Substitutions in an antibody Fv against a bacterial ferredoxin subunit

A valine in the target's last beta strand lies at the heart of this binding site, where heavy-chain loops of an antibody Fv close around it. The target is a nitrite reductase/ring-hydroxylating ferredoxin subunit from Actinomycetes. Every binding outcome here comes from a predicted interface score, and the structures too are computed, not measured.

Target sequence: MLVDMPGNAQLLVVQPRSGEFRAFNPACPHVGSLVNPPAGGVITCPLHGSVFDVSSGAVRKGPATSGLREVAVARSGEDLVLA

Starting Fv: VH: EVQLVESGGGLVQPGGSLRLSCAASGFDFSGFGMNWVRQAPGKGLEWVGEIKSKLRNYTTHYAESVKGRFTISRDDSKNSLYLQMNSLKTEDTAVYYCARFPLTISLNTGLPSGGSPWGQGTTVTVSS VL: DIVMTQTPLSLSVTPGQPASISCKSSQSLLDEFGFTYLNWVLQKPGQSPQRLIYEVSNRVSGVPDRFSGSGSGTDFTLKISRVEAEDVGVYYCMQTLSSITFGQGTKLEIK

Folding the sequences together gives this model.
């Protein structure tokens, strides 16, 4: 899910496995377009079709040459803690 | 109810050592990076250092004024944060607070929260 | 370290009047995600500090709406639209981008 953080920030929160959460900068490293939320086990940038792994954010298909930037999170009960 | 309670302050001579504790309750302590902040008498707030959560490998960082003399540690099984202070100087005289600064996101609502508990503080006096 | 500079260092305000506190950072507090790591903290007399505002303009739950934060980059402002007696204390800006640092504090008094 995309989470609107305070100010101008946005955070992409994913659950690649039940109970496991990861968070990424949703800006595609190619040109900065916001990626879509996960669908079909991958994260896709709608602008030029880059594809990223839902678990690691690593690039699976270009034109992006680097993965999504990960934001460290830890689960604490019903909350995620931004490290 | 979220609480942080510091203890271990007292009077110590320059060059001495003291160990502070911070007991946490009301939240899942293990998920949060934790901080020590001090306030000298009549002065403003000064960050002392931090220790990250297990996710961040318990990495520590320190203000330059205390680096090499102070050590932050934690025991997640006891919900406790510690500050070991060695080679104390008179300028270390202060009230010492433990504090939780990380923001949270509710998994139920997706909304962020800025709640930030501080303890009541414990007083350290370094004097001949 | 990022130096945080507050002005004024002391305010004396008639109840019901507005107050404004400025904070300037020695470098931008904006990160690559669009986060600006600027917070406002209040220490009331005889009490521990408490966070009022996070990420420039967002009030912590329970903080009255007469408190508002604004600014960007390196220049930030905390405003109290109508000061009340309970607002007395020392206000600090705090950056959490790198090696956490505080402004010098602004003491707010009622005259």
């Amino acid at each position: 899910m995309l989470v609107d953080m305070p100010g101008n920030a946005q955070l992409l929160v994913v659950q690649p496995r039940s109970g496991e959460f990861r968070a990424f900068n949703p800006a595609c490293p190619h040109v900065g377009s916001l990626v879509n939320p996960p669908a079909g086990g991958v994260i896709t940038c709608p602008l030029h079709g880059s594809v990223f792994d839902v678990s690691s954010g690593a690039v699976r298909k270009g034109p992006a040459t680097s993965g999504l930037r990960e934001v460290a999170v830890a689960r604490s009960g019903e909350d995620l803690v931004l490290a | 109810e979220v609480q942080l309670v510091e203890s271990g302050g007292g009077l110590v001579q320059p060059g001495g050592s003291l160990r502070l504790s911070c007991a946490a309750s009301g939240f899942d302590f293990s998920g949060f990076g934790m901080n020590w902040v001090r306030q000298a008498p009549g002065k403003g707030l000064e960050w002392v250092g931090e220790i990250k959560s297990k996710l961040r490998n318990y990495t520590t960082h320190y203000a330059e004024s205390v680096k090499g003399r102070f050590t932050i540690s934690r025991d997640d099984s006891k919900n406790s944060l510690y500050l070991q202070m060695n080679s104390l100087k008179t300028e270390d005289t202060a009230v010492y607070y433990c504090a939780r600064f990380p923001l949270t996101i509710s998994l139920n609502t997706g909304l962020p929260s800025g709640g930030s508990p501080w303890g009541q503080g414990t007083t350290v006096t370094v004097s001949s | 370290d990022i130096v945080m500079t507050q002005t004024p260092l002391s305010l004396s305000v008639t109840p019901g009047q507005p107050a404004s506190i400025s904070c300037k950072s020695s470098q931008s507090l904006l990160d690559e995600f669009g986060f600006t790591y600027l917070n406002w903290v209040l220490q009331k007399p005889g009490q521990s500090p408490q966070r009022l505002i996070y990420e420039v303009s967002n009030r912590v739950s329970g903080v009255p709406d007469r408190f508002s934060g604004s600014g960007s980059g390196t220049d930030f402002t905390l405003k109290i639209s109508r000061v009340e007696a309970e607002d007395v204390g020392v206000y600090y800006c705090m950056q959490t981008l790198s090696s956490i640092t505080f402004g010098q504090g602004t003491k707010l008094e009622i005259k």

Antibody residues are marked HC for the heavy chain or LC for the light chain, and unmarked residues belong to the target. Numbering runs sequentially along each chain and follows no antibody scheme.

The valine is Val81. In the starting model, CDR-H3 runs beside it, with HC Leu103, HC Ile105 and HC Leu107 making main-chain hydrogen bonds to Leu82, Leu80 and Glu78. The light chain covers Pro6 and a patch around Asn25 and Arg69. Each mutant is made from, and compared with, the template, meaning the best design so far.

With LC F33N, predicted affinity rises. The phenylalanine in CDR-L1 rests against Asn25, Arg69 and Val71. Asparagine gives up Val71 but stays against the other two and forms hydrogen bonds with both, so an amide probably suits this polar patch better than an aromatic ring. Although LC Glu55 loses a hydrogen bond to the Gly7 backbone, the mutant becomes the template.

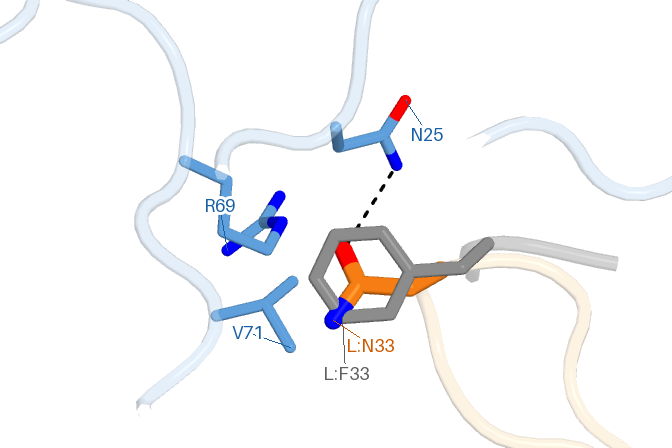
LC F33N is shown with the old side chain in gray, the new one in orange and target Asn25, Arg69 and Val71 in blue. Here and below, any dashes link polar atoms that lie close in one sampled model; some don't hold up in repeat predictions, and the text doesn't count them.

LC E55Y leaves computed binding about the same. Glutamate and tyrosine both lie against Pro6 from this CDR-L2 position, and the ring finds no additional partner. Elsewhere, HC Leu55 slips off Val73. The template keeps its glutamate.

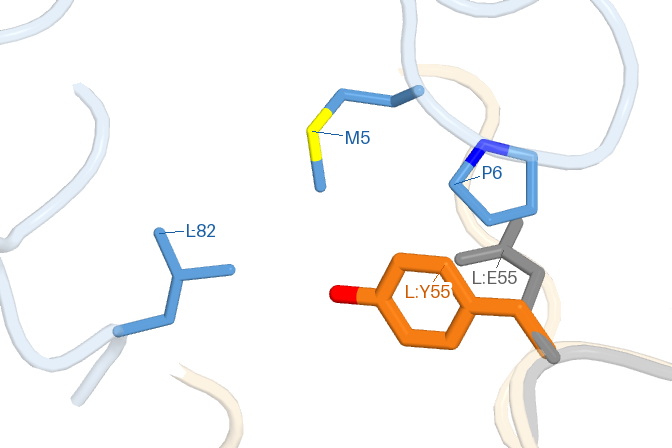
LC E55Y is shown with target Met5, Pro6 and Leu82.

The combination HC F32M + HC P102R + HC G110I + LC N33L is a far poorer predicted binder. In the template, HC Phe32 and HC Pro102 both meet Val81, HC Gly110 skims Met1 and Val3, and LC Asn33 bonds to the polar patch. The mutant cannot be placed reliably on the target, so its contacts are unknown. Crowding near Val81 and loss of the amide are plausible causes, but no single substitution can be blamed, and none is kept.

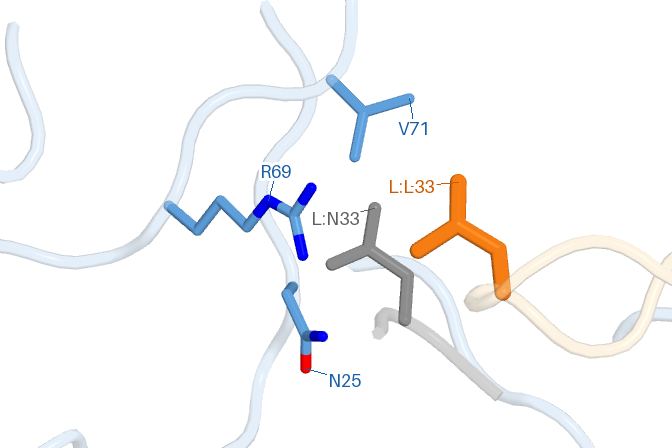
LC N33L is shown with target Asn25, Arg69 and Val71.

HC G31A makes no appreciable difference to predicted affinity. The CDR-H1 glycine only grazes Ala74 and Val81. Alanine also comes within reach of Arg75 and Ser76, but all these contacts are faint, and HC Pro102 loosens from Val81. The template is unchanged.

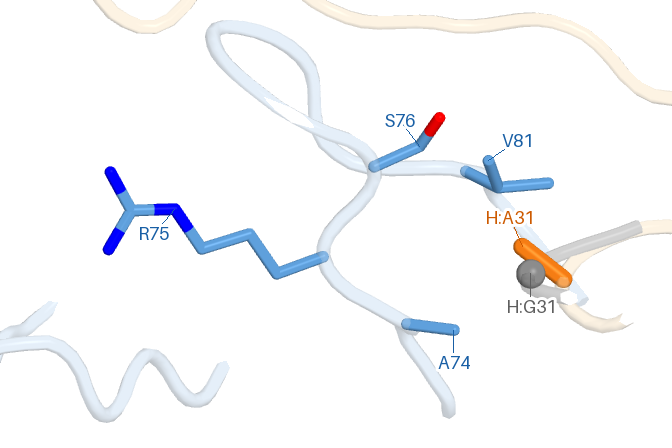
HC G31A is shown beside target Ala74, Arg75, Ser76 and Val81.

At the same position, HC G31P also leaves computed binding level. Proline does settle against Ser76 and Val81, but HC Leu55 loses Val73 and Ala74, and HC Pro102 loses its packing with Val81. The gains and losses may cancel, and the proline is not adopted.

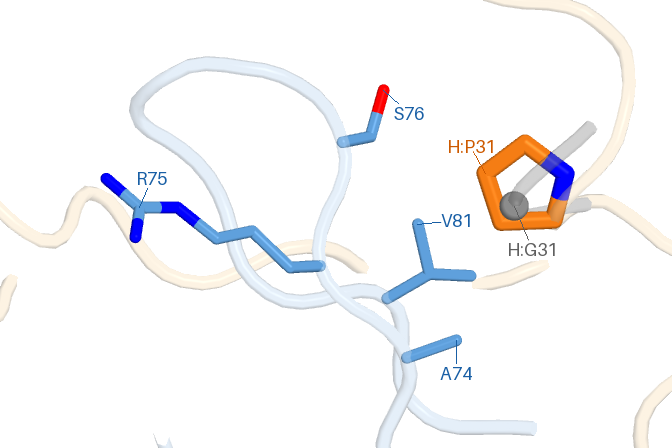
HC G31P is shown beside target Ala74, Arg75, Ser76 and Val81.

LC N58G is predicted to strengthen binding. The CDR-L2 asparagine sits against Pro6, which glycine hardly reaches. Meanwhile, LC Phe35 gains contact with Val71 and HC Pro102 eases away from Val81. These contacts do not readily explain the gain, though glycine's flexible backbone may let the loop sit more comfortably. The substitution is carried forward.

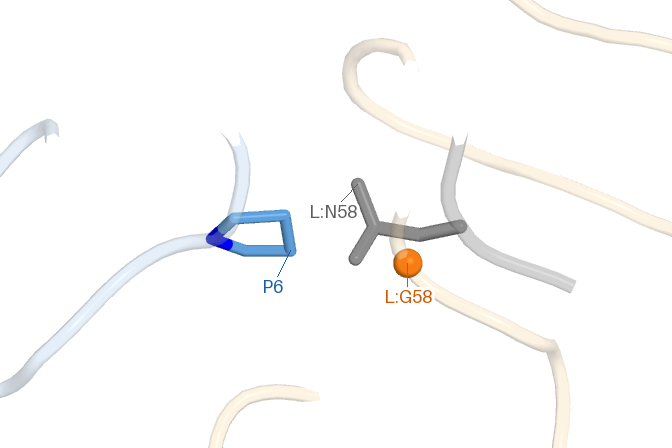
LC N58G is shown next to target Pro6.

Computed binding goes up with HC D28T + HC G31A + HC L55K + HC P102N. Where aspartate simply touches Ser76, HC Thr28 adds hydrogen bonds through its backbone and side chain. HC Ala31 now presses on Val81, and HC Lys55 in CDR-H2 keeps Ala72 while exchanging Val73 and Ala74 for Ala83. HC Asn102 replaces a loosely engaged proline, meeting Val81 and bonding to the Leu82 backbone.

Elsewhere, HC Phe32 gains Ser76, while HC Ile105 loses Leu82 and LC Phe35 loses Val71. The new hydrogen bonds and closer fit around Val81 probably help, but the credit belongs to the set as a whole. All four substitutions enter the template.

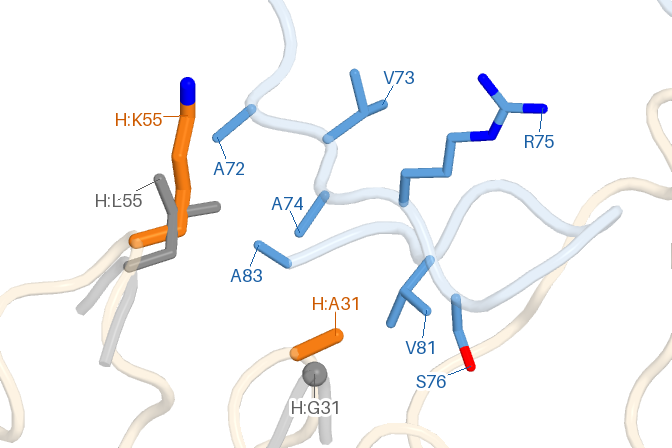
HC L55K and HC G31A are shown with target residues including Ala72, Ala74, Ser76, Val81 and Ala83.

Predicted affinity holds steady with LC S57T. Serine and threonine both merely brush Pro6 and Gly7 from CDR-L2, so the added methyl group seems to have little to act on. Serine stays.

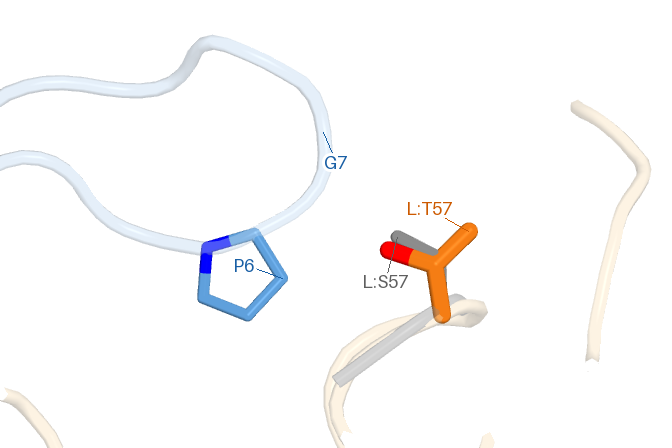
LC S57T is shown near target Pro6 and Gly7.

LC Y54N is expected to reduce affinity. This framework tyrosine lies against Pro6, whereas the shorter asparagine scarcely reaches it. Aromatic rings pack well on proline, and losing that surface is a likely cause. HC Thr28 also loses its side-chain hydrogen bond to Ser76, although HC Ile105 regains Leu82. The tyrosine is retained.

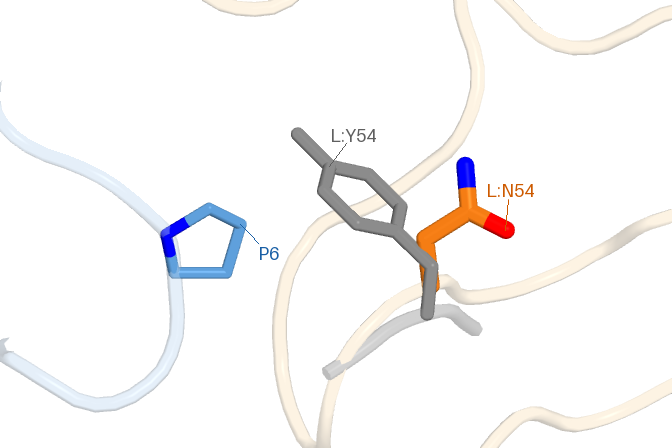
LC Y54N is shown next to target Pro6.

With HC F32I, predicted affinity falls. The CDR-H1 phenylalanine spans Ser76 and Val81, but isoleucine reaches only the valine. CDR-H2 loosens too, as HC Lys55 loses its packing with Ala72 and Ala83, and HC Arg56 with Ala83. New contacts elsewhere with Leu82 and Pro6 apparently do not compensate. The ring may both cover the target and support the neighboring loop, and it stays in the template.

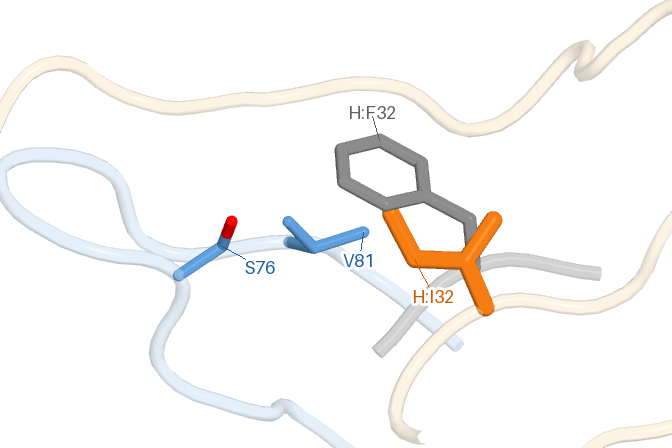
HC F32I is shown with target Ser76 and Val81.

HC F32Y + HC L107P + LC N33G + LC F35K is predicted to weaken binding greatly. No dependable model of this complex emerges, so only the old contacts offer clues. HC Leu107 nestles among Phe21, Arg75, Glu78, Asp79 and Leu80, and proline, which lacks a backbone NH, could disturb both that packing and the main-chain pairing. Lysine puts a charge where LC Phe35 meets the nonpolar Met5, Ala9 and Leu11. The other substitutions add a hydroxyl to the ring beside Val81 and remove the amide that bonds to Asn25. Their effects cannot be separated, and all are dropped.

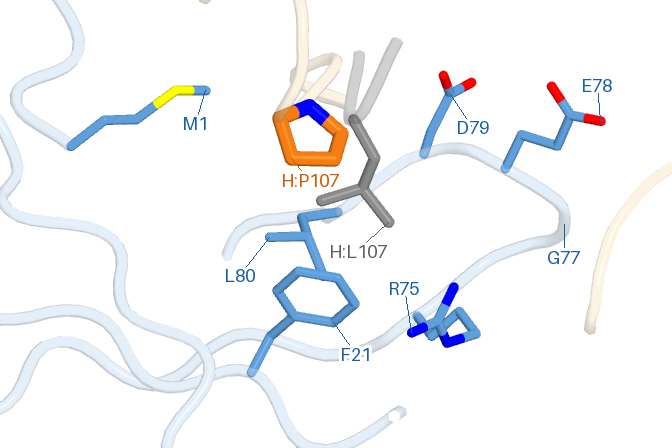
HC L107P is shown with target residues including Phe21, Arg75, Glu78, Asp79 and Leu80.

LC E32S is about as good a predicted binder as the template. The CDR-L1 glutamate forms a salt bridge with Arg69, while the serine bonds to that arginine through its backbone. The new bond may compensate, or the salt bridge may be worth little, as is common near solvent. Glutamate remains.

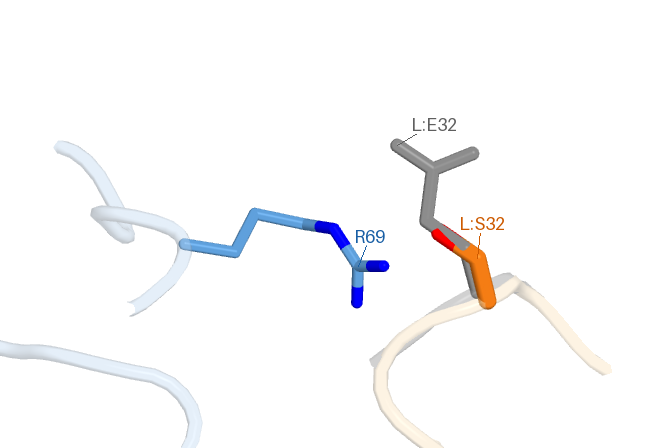
LC E32S is shown beside target Arg69.

For HC K55L + HC S106R + LC E32S + LC S57T, computed binding is essentially unchanged. HC Leu55 keeps Ala72 and trades Ala83 for Val73. HC Arg106 forms salt bridges with Glu78 and Asp79, which serine only skims. LC Ser32 replaces the Arg69 salt bridge with hydrogen bonds, and LC Thr57 bonds to the Gly7 backbone. These exchanges may each be neutral or may offset one another, and the template stands.

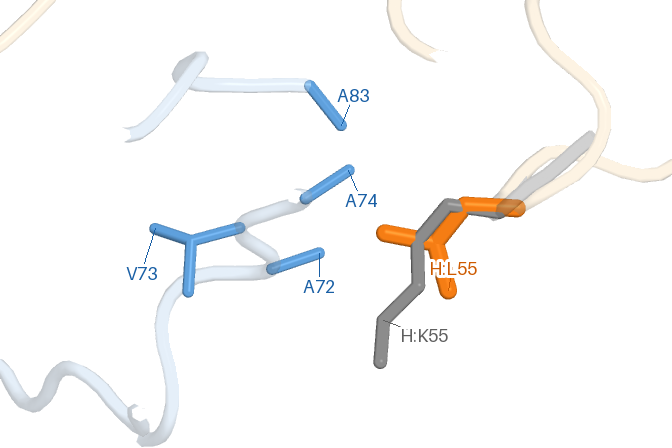
HC K55L is shown with target Ala72, Val73, Ala74 and Ala83.

Computed binding goes down with HC N108D + HC G110L + LC N33R + LC S57T. HC Asp108 places a negative charge near Glu78, where asparagine is neutral. LC Arg33 abandons Asn25 and Arg69 for Val71, perhaps repelled by the target arginine. On the other hand, HC Leu110 gains packing with Met1, and LC Thr57 again bonds to Gly7. Charge repulsion and the lost hydrogen bond are reasonable suspects, though neither is tested alone. The set is discarded.

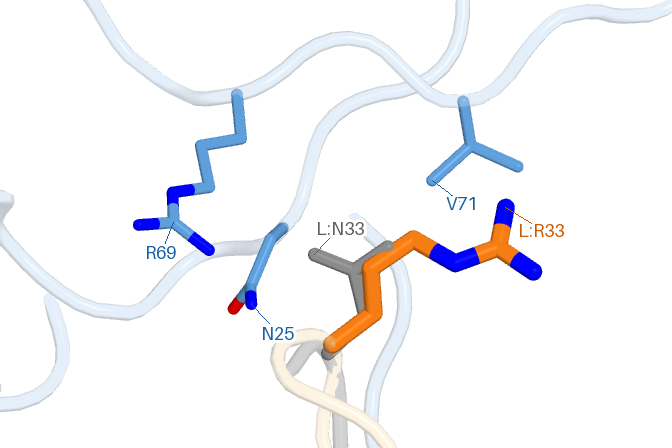
LC N33R is shown with target Asn25, Arg69 and Val71.

HC F32L is expected to reduce affinity sharply. Like isoleucine, leucine keeps Val81 but loses Ser76, and the same CDR-H2 packing with Ala72 and Ala83 disappears. The two mutants together suggest that hydrophobicity is not enough here and that the ring's size or flat shape matters. The contacts do not show why leucine fares worse than isoleucine. Phenylalanine is kept.

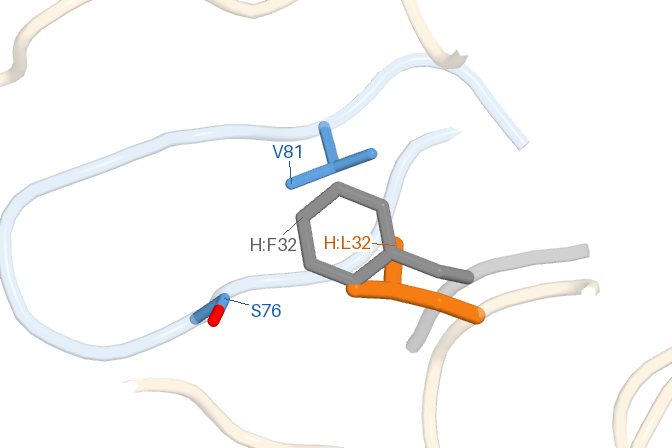
HC F32L is shown with target Ser76 and Val81.

HC R56W has little effect on predicted affinity. The CDR-H2 arginine touches Ala83 and bonds to its backbone, while tryptophan forgoes that bond and spreads over Ala72, Val73, Ala74 and Ala83. Among other shifts, HC Lys55 moves from Ala72 and Ala83 to Ala74, and HC Thr28 loses its backbone bond to Ser76. The large ring seems mostly to redistribute contact, and it is not adopted.

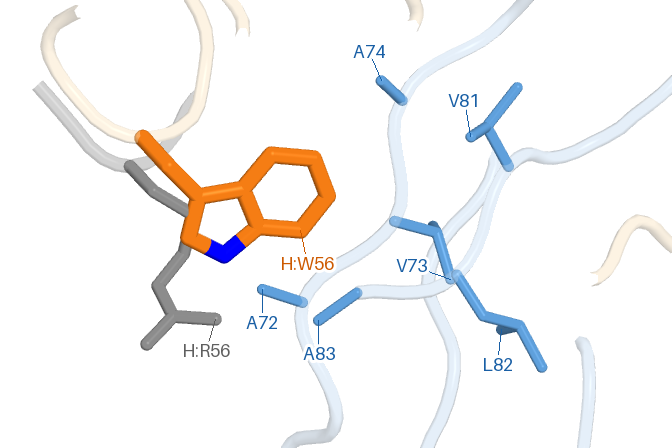
HC R56W is shown with target residues including Ala72, Val73, Ala74 and Ala83.

With HC S106R alone, computed binding stays about where it is. The CDR-H3 serine is only just in touch with Glu78 and Asp79, whereas arginine lies along the first and forms a salt bridge with the second. The cost of desolvating and ordering a long charged side chain may absorb the benefit. The template keeps serine.

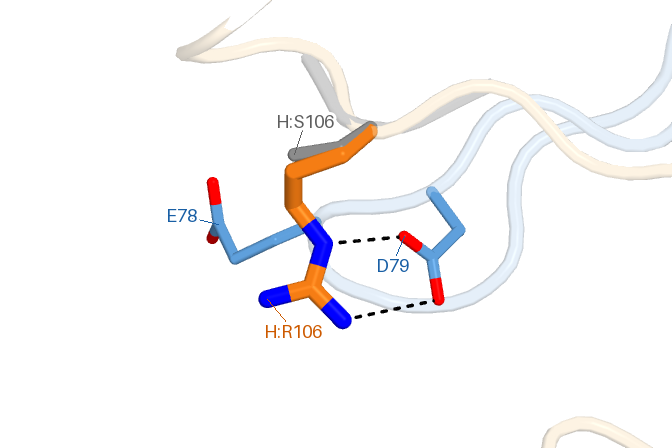
HC S106R is shown beside target Glu78 and Asp79.

The best design overall carries HC D28T + HC G31A + HC L55K + HC P102N + LC F33N + LC N58G. It is a far better predicted binder than the starting Fv, and its interface is modelled with moderate confidence.

Final Fv: VH: EVQLVESGGGLVQPGGSLRLSCAASGFTFSAFGMNWVRQAPGKGLEWVGEIKSKKRNYTTHYAESVKGRFTISRDDSKNSLYLQMNSLKTEDTAVYYCARFNLTISLNTGLPSGGSPWGQGTTVTVSS VL: DIVMTQTPLSLSVTPGQPASISCKSSQSLLDENGFTYLNWVLQKPGQSPQRLIYEVSGRVSGVPDRFSGSGSGTDFTLKISRVEAEDVGVYYCMQTLSSITFGQGTKLEIK

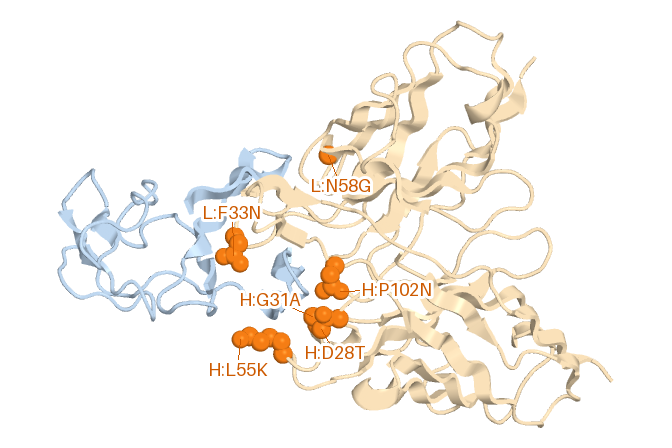
The whole final complex is shown with the target in pale blue, the Fv in pale orange and the side chains that differ from the start as orange spheres.

Against this target, the predictions favor a CDR-H3 whose backbone pairs with Glu78, Leu80 and Leu82, with nonpolar side chains at HC Ile105 and HC Leu107. Around Val81 and Ser76 they favor the ring of HC Phe32 and, as a group, the hydrogen-bonding HC Thr28 and HC Asn102, the small HC Ala31, and HC Lys55 by the target's C-terminus. In the light chain, they favor a small amide at LC Asn33 facing Asn25 and Arg69, the aromatic LC Tyr54 on Pro6, and the flexible LC Gly58. LC Phe35 covers a nonpolar patch, although neither it nor HC Leu107 is varied alone.

The substitutions to avoid most clearly are branched aliphatic residues in place of HC Phe32 and a short polar residue in place of LC Tyr54. Evidence from combinations also argues against proline at HC 107, a charge at LC 35, and like charges beside Glu78 or Arg69. Extra salt bridges or larger rings at the edge of the site bring little predicted gain.